Side-chain swaps in a minibinder against catfish interleukin-4

Target, interleukin-4 from Siluroidei: MKIFLLVLLISGYFCRGAESQAEECKIQSVLLKEIIEDVTEMKEKQGSLLVDNVITPKHCTLQNFCKAAAVLSKYKAEQLGLKEKEWRLPRTLIAYTRKTTCKVSPMAEQVEFHQLLLNIKHCAQKEFRDPCV

Starting binder, 67 residues: DQAAKQKLGRLLLQLAAAAEAGDLKRAQRVMKKMEKHQAENDAANPQATLLFEILRDRFKKYIKENQ

Backbone model:
């Protein structure tokens, strides 16, 4: 996304005050792009940690992203071998799912933390293919 | 609170104009004003703070690539 278009999308959000369906969708597209790039560039050191398998390539709903936000929010950057500015992903997921409520219950199935990140990226790429122009 | 949002919105439009014109010096000056505005208006709005951080980081990459 070109910087000019990003600035215009964000300025529309700040200038109008109230969000329409179309503006919300455009902001969600910005957040999805950021999710994809954050996971792509991430070099975490605790990728083998076992976490609940809350999002998979076949289950890419807002509820799944909401549960992923909850799972990731349990970890601080230091636990993952990252600087604080490198661990923005939980905040981005929370923003993407801000109108969604979800209940996270213990799950029997677990996955490696690295694989959960890849599933988040896959789902974000899938949802990004429906642009809100 | 709305006045602070409107000021940031106007600065964003100035940033867009500078970026479209390729005026990197003006774009950097506008970004500094936005950073000062954001620091002075320590907002409790997490989404607004996140979007500003995304923009600032993308702007830094844009400047680096165009130098």

The site is mostly helical. Binder helix 1 lies along a largely nonpolar stretch of the target that includes F4, V7, I10 and F14. Binder helix 3 shares that stretch and also reaches the target's charged E34, E37, R88, R91 and R98. All structures and effects of swaps described here are computed, not measured.

1. Does binding get worse or better with L15F/F59E/Y62I? Result: Worse than the start, the prediction says. Binder L15 originally touches target V7, while binder Y62 and, faintly, F59 meet target I3. The candidate cannot be placed reliably. Disturbing this nonpolar patch may be the cause, though no single swap can be blamed.

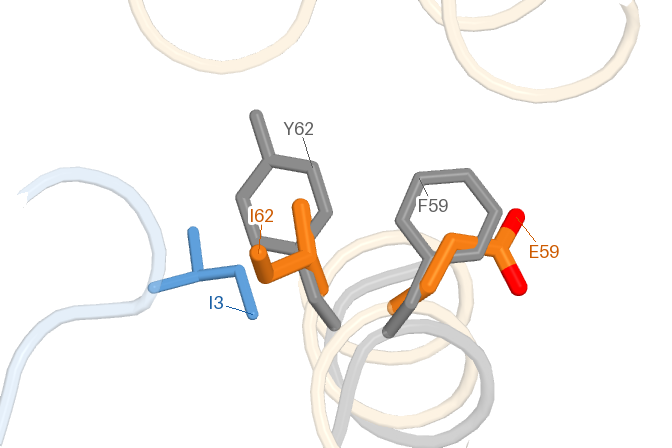
Y62I and F59E overlaid on the earlier pose near target I3, with old side chains gray, new ones orange and target residues blue. Here and below, any dashes link polar atoms that lie close in one sampled model; only those that persist from model to model count as bonds in the text.

2. Does G9A reduce the binder's affinity? Result: No, predicted affinity seems steady. In helix 1, glycine grazes target F14 and C15, and alanine grazes only C15. Binder L55 also loses target V7. The extra methyl group appears to offer little, and the start remains the best design so far.

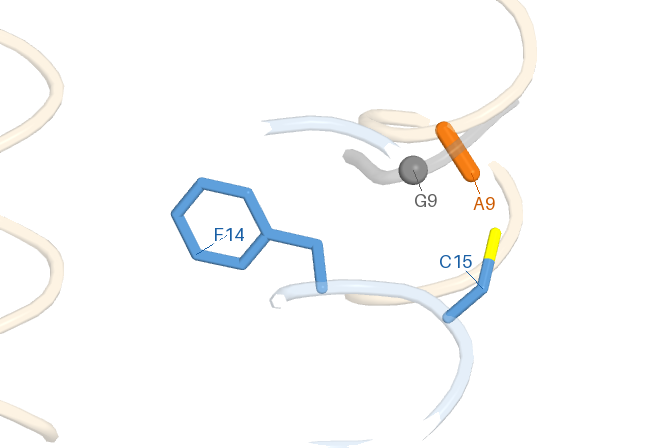
G9A beside target F14 and C15.

3. Should R58K be avoided? Result: Not necessarily; it is predicted to be neutral. Lysine keeps arginine's salt bridges from helix 3 to target E34 and E37, although both it and binder L55 lose contact with target L6. Either positive side chain seems to serve. The candidate is not kept.

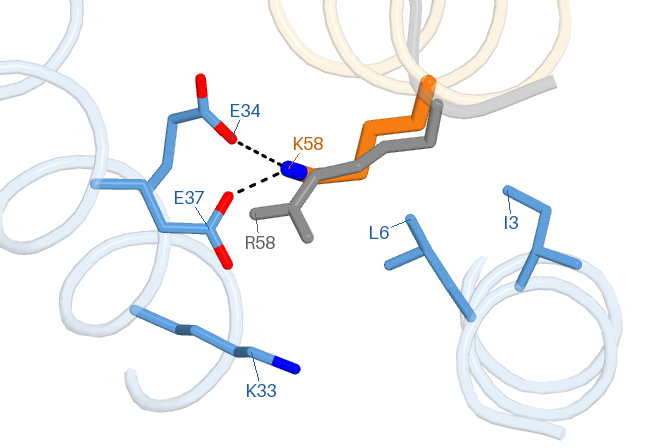
R58K with target L6, E34 and E37.

4. If I introduce R10L, does binding go down? Result: No, it is expected to hold steady. Binder R10, in helix 1, only brushes target C15, and leucine finds no lasting partner, so little seems to be at stake. Arginine stays.

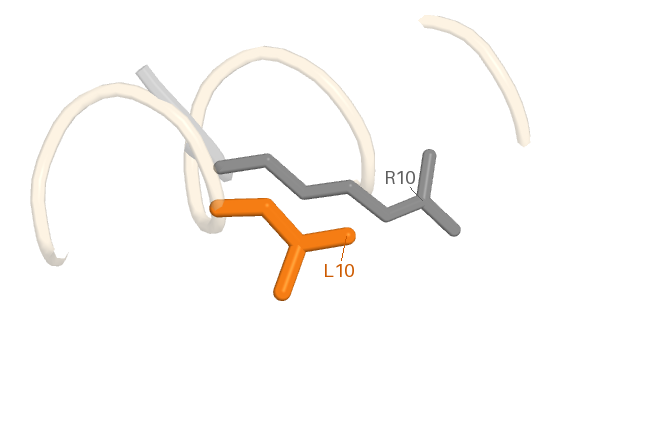
R10L, with no target residue near enough to draw.

5. Is binding worse or better with I54N? Result: Much worse, by prediction. Binder I54 rests against target E34 from helix 3, and with asparagine no dependable binding arrangement emerges. Isoleucine probably supplies nonpolar packing that a polar amide, which is costly to shield from water, cannot replace.

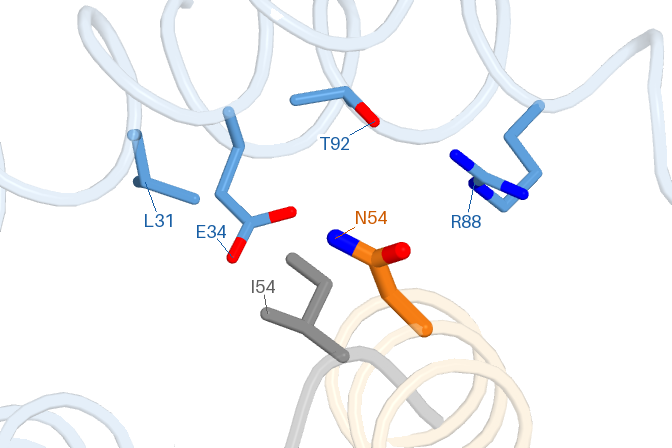
I54N among target L31, E34, R88 and T92.

6. Does A16S/A48L/R58L reduce affinity? Result: Yes, predicted affinity falls sharply. At the start, binder A16 meets target F4 and V7, binder A48 meets target F14, and binder R58 pairs with target E34 and E37. The candidate's placement is uncertain. Added polarity, crowding and the lost charge could each contribute.

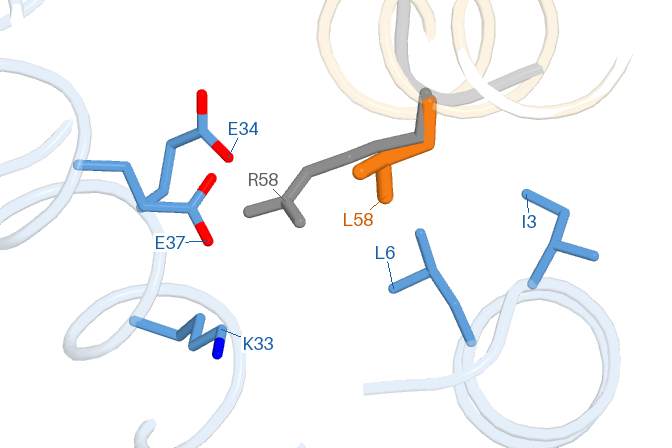
R58L overlaid on the earlier pose near target L6, E34 and E37.

7. Should L12M be avoided? Result: No, it greatly boosts predicted binding. Leucine in helix 1 contacts target V7, I10, S11 and F14, and methionine keeps all but V7. Binder K5 gains target Y13, while binder L50 loses target T92. The flexible, unbranched chain may fit better, though the contacts alone do not explain so large a gain. This becomes the best design so far.

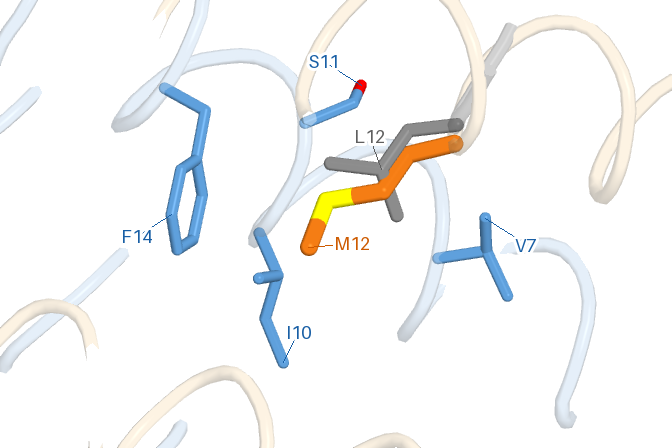
L12M against target V7, I10, S11 and F14.

8. If I add E20H/Q47L/I54Q, does binding go down? Result: Yes, modelled binding drops steeply. Beforehand, binder E20 touches target F4, binder Q47 touches target Y13 and hydrogen-bonds to R98, and binder I54 meets target E34. Afterward, no reliable complex is predicted. Another amide at position 54 is a plausible cause, given I54N, but its effect is not isolated.

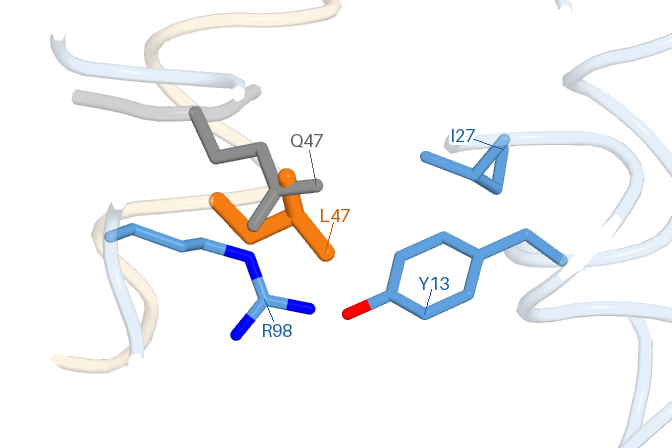
Q47L near target Y13, I27 and R98.

9. Does binding get worse or better with D42L/Q47M/R58K? Result: Better, the prediction says. Binder M47 gives up glutamine's hydrogen bond to target R98 but lies against target Y13, A95 and R98. Binder K58 keeps the salt bridges, and loop position 42 has no stable target contact either way. In helix 1, Q6 gains target C15, including a backbone hydrogen bond, and M12 trades target S11 for V7. Binder L13 and L15 lose target S11 and V7, respectively. Methionine's broader packing may help, but the credit belongs to the set, and all three swaps carry forward.

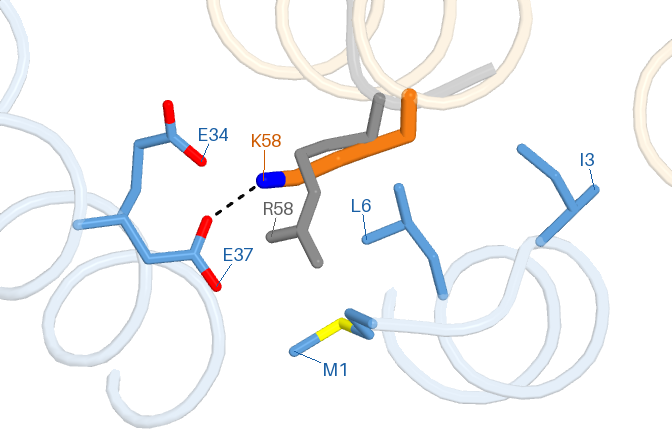
R58K near target L6, E34 and E37.

10. Does Q2F reduce affinity? Result: No, computed affinity seems unchanged. Near the tip of binder helix 1, a hydrogen bond to the backbone of target F14 gives way to contact with target R16. The exchange may simply be even, and it is not kept.

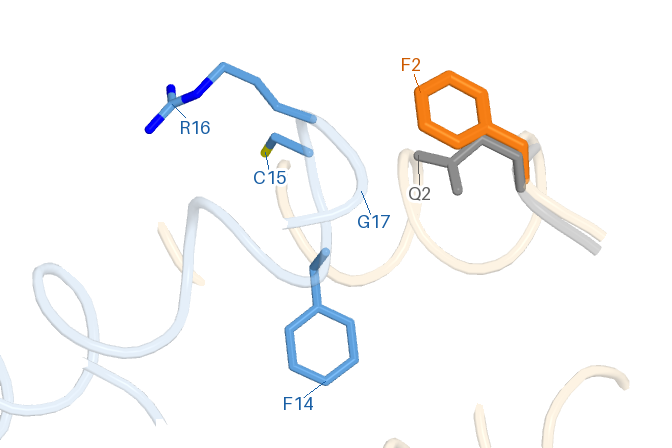
Q2F beside target F14, C15 and R16.

11. Should A16G be avoided? Result: Not necessarily; the predicted effect is neutral. Alanine sits against target V7, whereas glycine only skims target F4 and V7. Binder L13 regains target S11, perhaps offsetting the missing methyl group. Alanine stays.

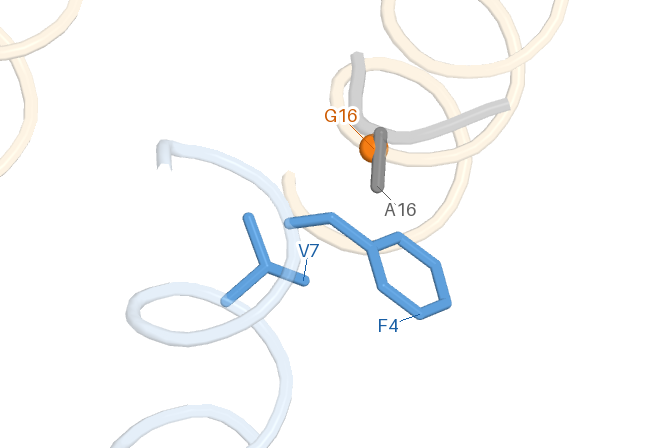
A16G facing target F4 and V7.

12. If I introduce Q2N, does binding go down? Result: No, it is expected to hold. The shorter amide loses the hydrogen bond to the backbone of target F14 and makes no lasting contact, suggesting that this bond contributes little. Glutamine stays.

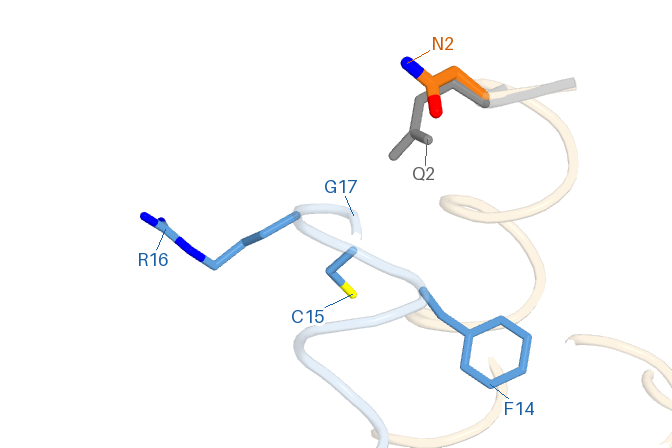
Q2N near target F14, C15 and R16.

13. Is binding worse or better with A19I? Result: Better, by prediction. Alanine in helix 1 has no steady partner, while isoleucine reaches target I3, plausibly extending the nonpolar interface. Binder M12 and L13 regain target S11, and binder L15 regains target V7. In exchange, binder Q6 loses its hydrogen bond to target C15, and binder M12 and L51 lose target V7 and I10, respectively. This becomes the best design so far.

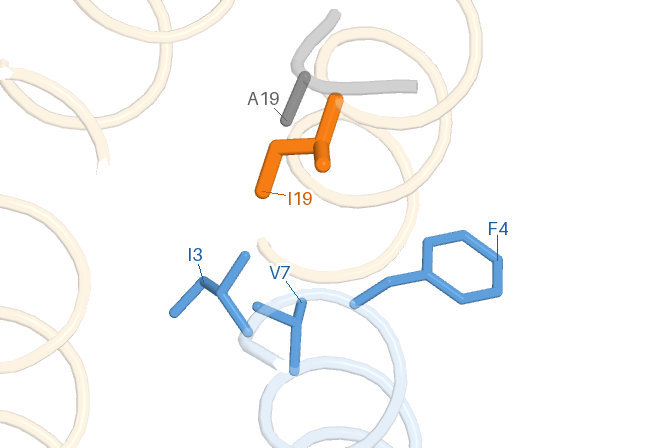
A19I with target I3, F4 and V7.

14. Does A16W reduce affinity? Result: Yes, predicted affinity decreases. Alanine here touches target F4, and tryptophan touches both F4 and V7, so the wider contact does not explain the loss. Since glycine is tolerated, the space may be too tight for a large ring.

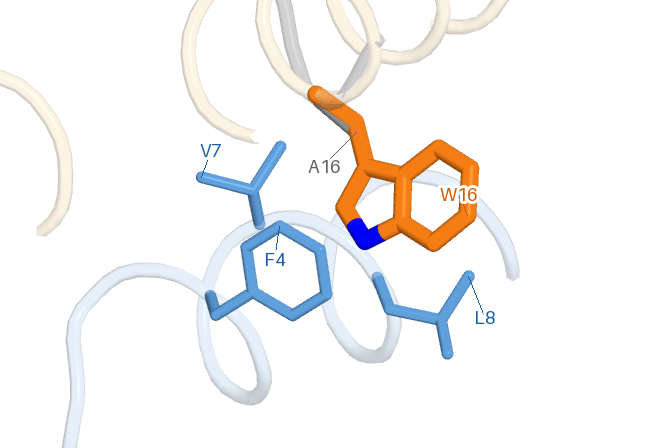
A16W beside target F4, V7 and L8.

15. Should M47F be avoided? Result: Not necessarily; it is modelled as neutral. Phenylalanine keeps methionine's contacts with target Y13, A95 and R98 and adds target I27. This helix 3 position appears to have room for either nonpolar side chain. Methionine stays.

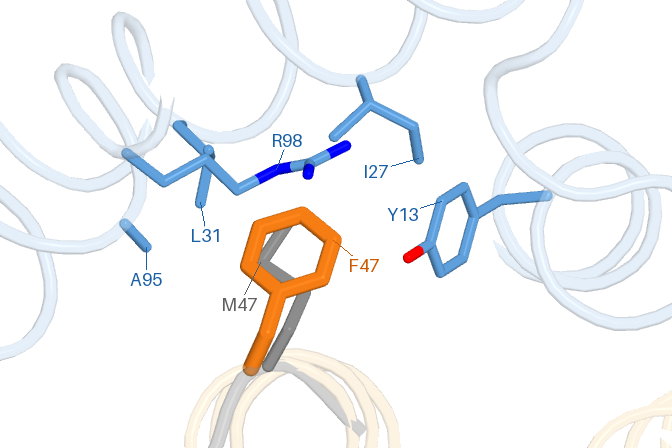
M47F among target Y13, I27, A95 and R98.

16. If I add K5E/Q6E/A48L, does binding go down? Result: Yes, predicted binding drops a long way. Binder K5 lies against target Y13 and F14, and binder Q6 against target C15, but the glutamates make only glancing contact. Binder L48 touches target Y13 as well as alanine's partner, F14. Lost helix 1 packing or crowding at these rings may be responsible. A48L also appears in candidate 6, but never alone.

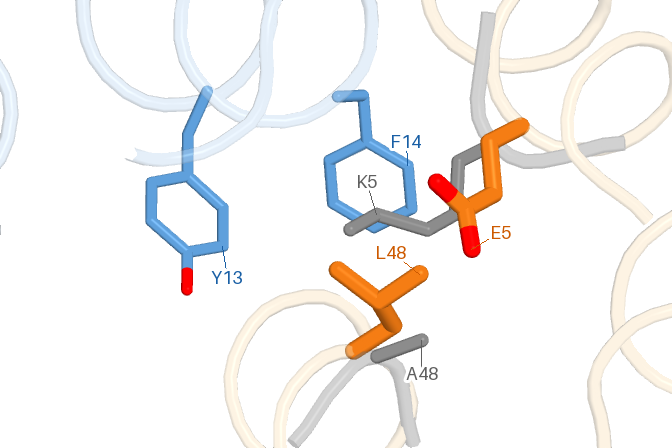
A48L and K5E around target Y13 and F14.

17. Does binding get worse or better with I54Y? Result: Far worse, the prediction says. Tyrosine meets target L6 instead of E34. Binder L50 loses target R88 and R91, and binder K58 loses its salt bridge to target E34. The bulky, polar-tipped ring probably cannot fit where isoleucine does and unsettles helix 3.

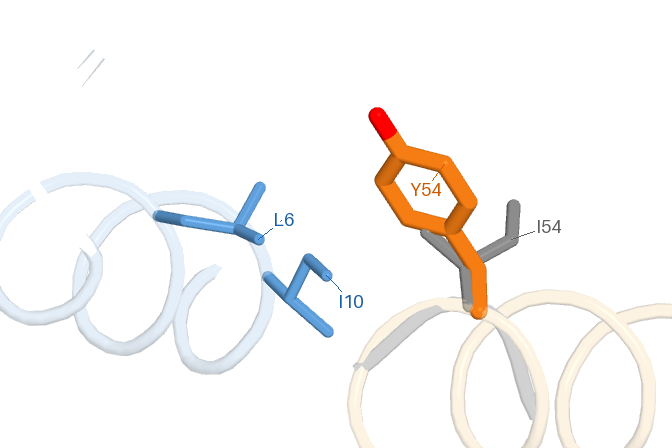
I54Y near target L6 and I10, with the old binder overlaid on the new pose.

18. Does K5W/L8R/I19W reduce affinity? Result: Yes, computed affinity falls heavily. Binder position 5 exchanges target Y13 and F14 for a faint touch on C15, position 8 loses target F14, and position 19 loses target I3. Binder Q6, L13 and L55 also lose target C15, S11 and V7, respectively. Large rings and a new charge likely suit this nonpolar face poorly, though their effects cannot be separated.

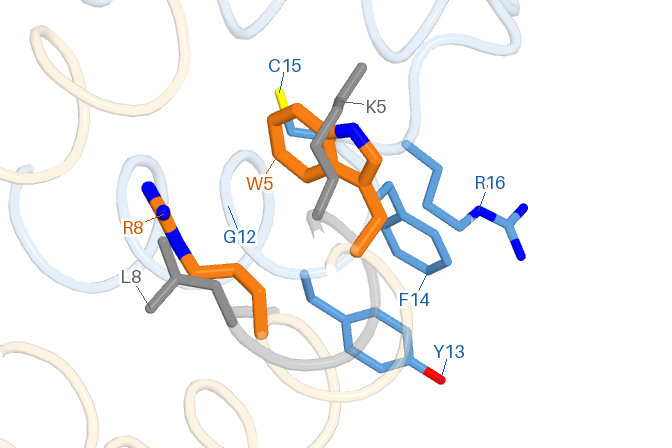
K5W and L8R near target Y13, F14 and C15.

The best design overall is candidate 13, which carries L12M/A19I/D42L/Q47M/R58K and is predicted to bind far better than the start: DQAAKQKLGRLMLQLAAAIEAGDLKRAQRVMKKMEKHQAENLAANPMATLLFEILRDKFKKYIKENQ

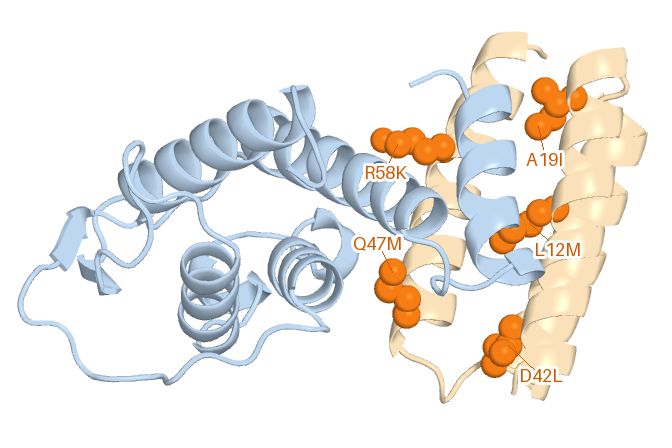
The whole final complex, with the target pale blue, the binder pale orange and side chains that differ from the start as orange spheres.

What does this target want from a binder? On binder helix 1, the predictions favor nonpolar side chains of moderate size: L8 against target F14, M12 against target I10, S11 and F14, L15 against target V7, and I19 against target I3. Binder position 16, facing target F4, does best when small. Positions 2, 9 and 10 are indifferent to the swaps tried.

On binder helix 3, they favor compact, nonpolar isoleucine at 54, methionine or phenylalanine at 47 beside target Y13, A95 and R98, and lysine or arginine at 58 opposite target E34 and E37. Binder E53 and D57 form salt bridges with target R91 and R88, though neither is varied.

The predictions argue against asparagine or tyrosine at binder position 54 and tryptophan at 16. With less certainty, because these swaps come only in groups, they also discourage enlarging A48, removing the charge at 58, placing glutamate at 5 and 6 or tryptophan at 5 and 19, and putting a charge at 8 or 59.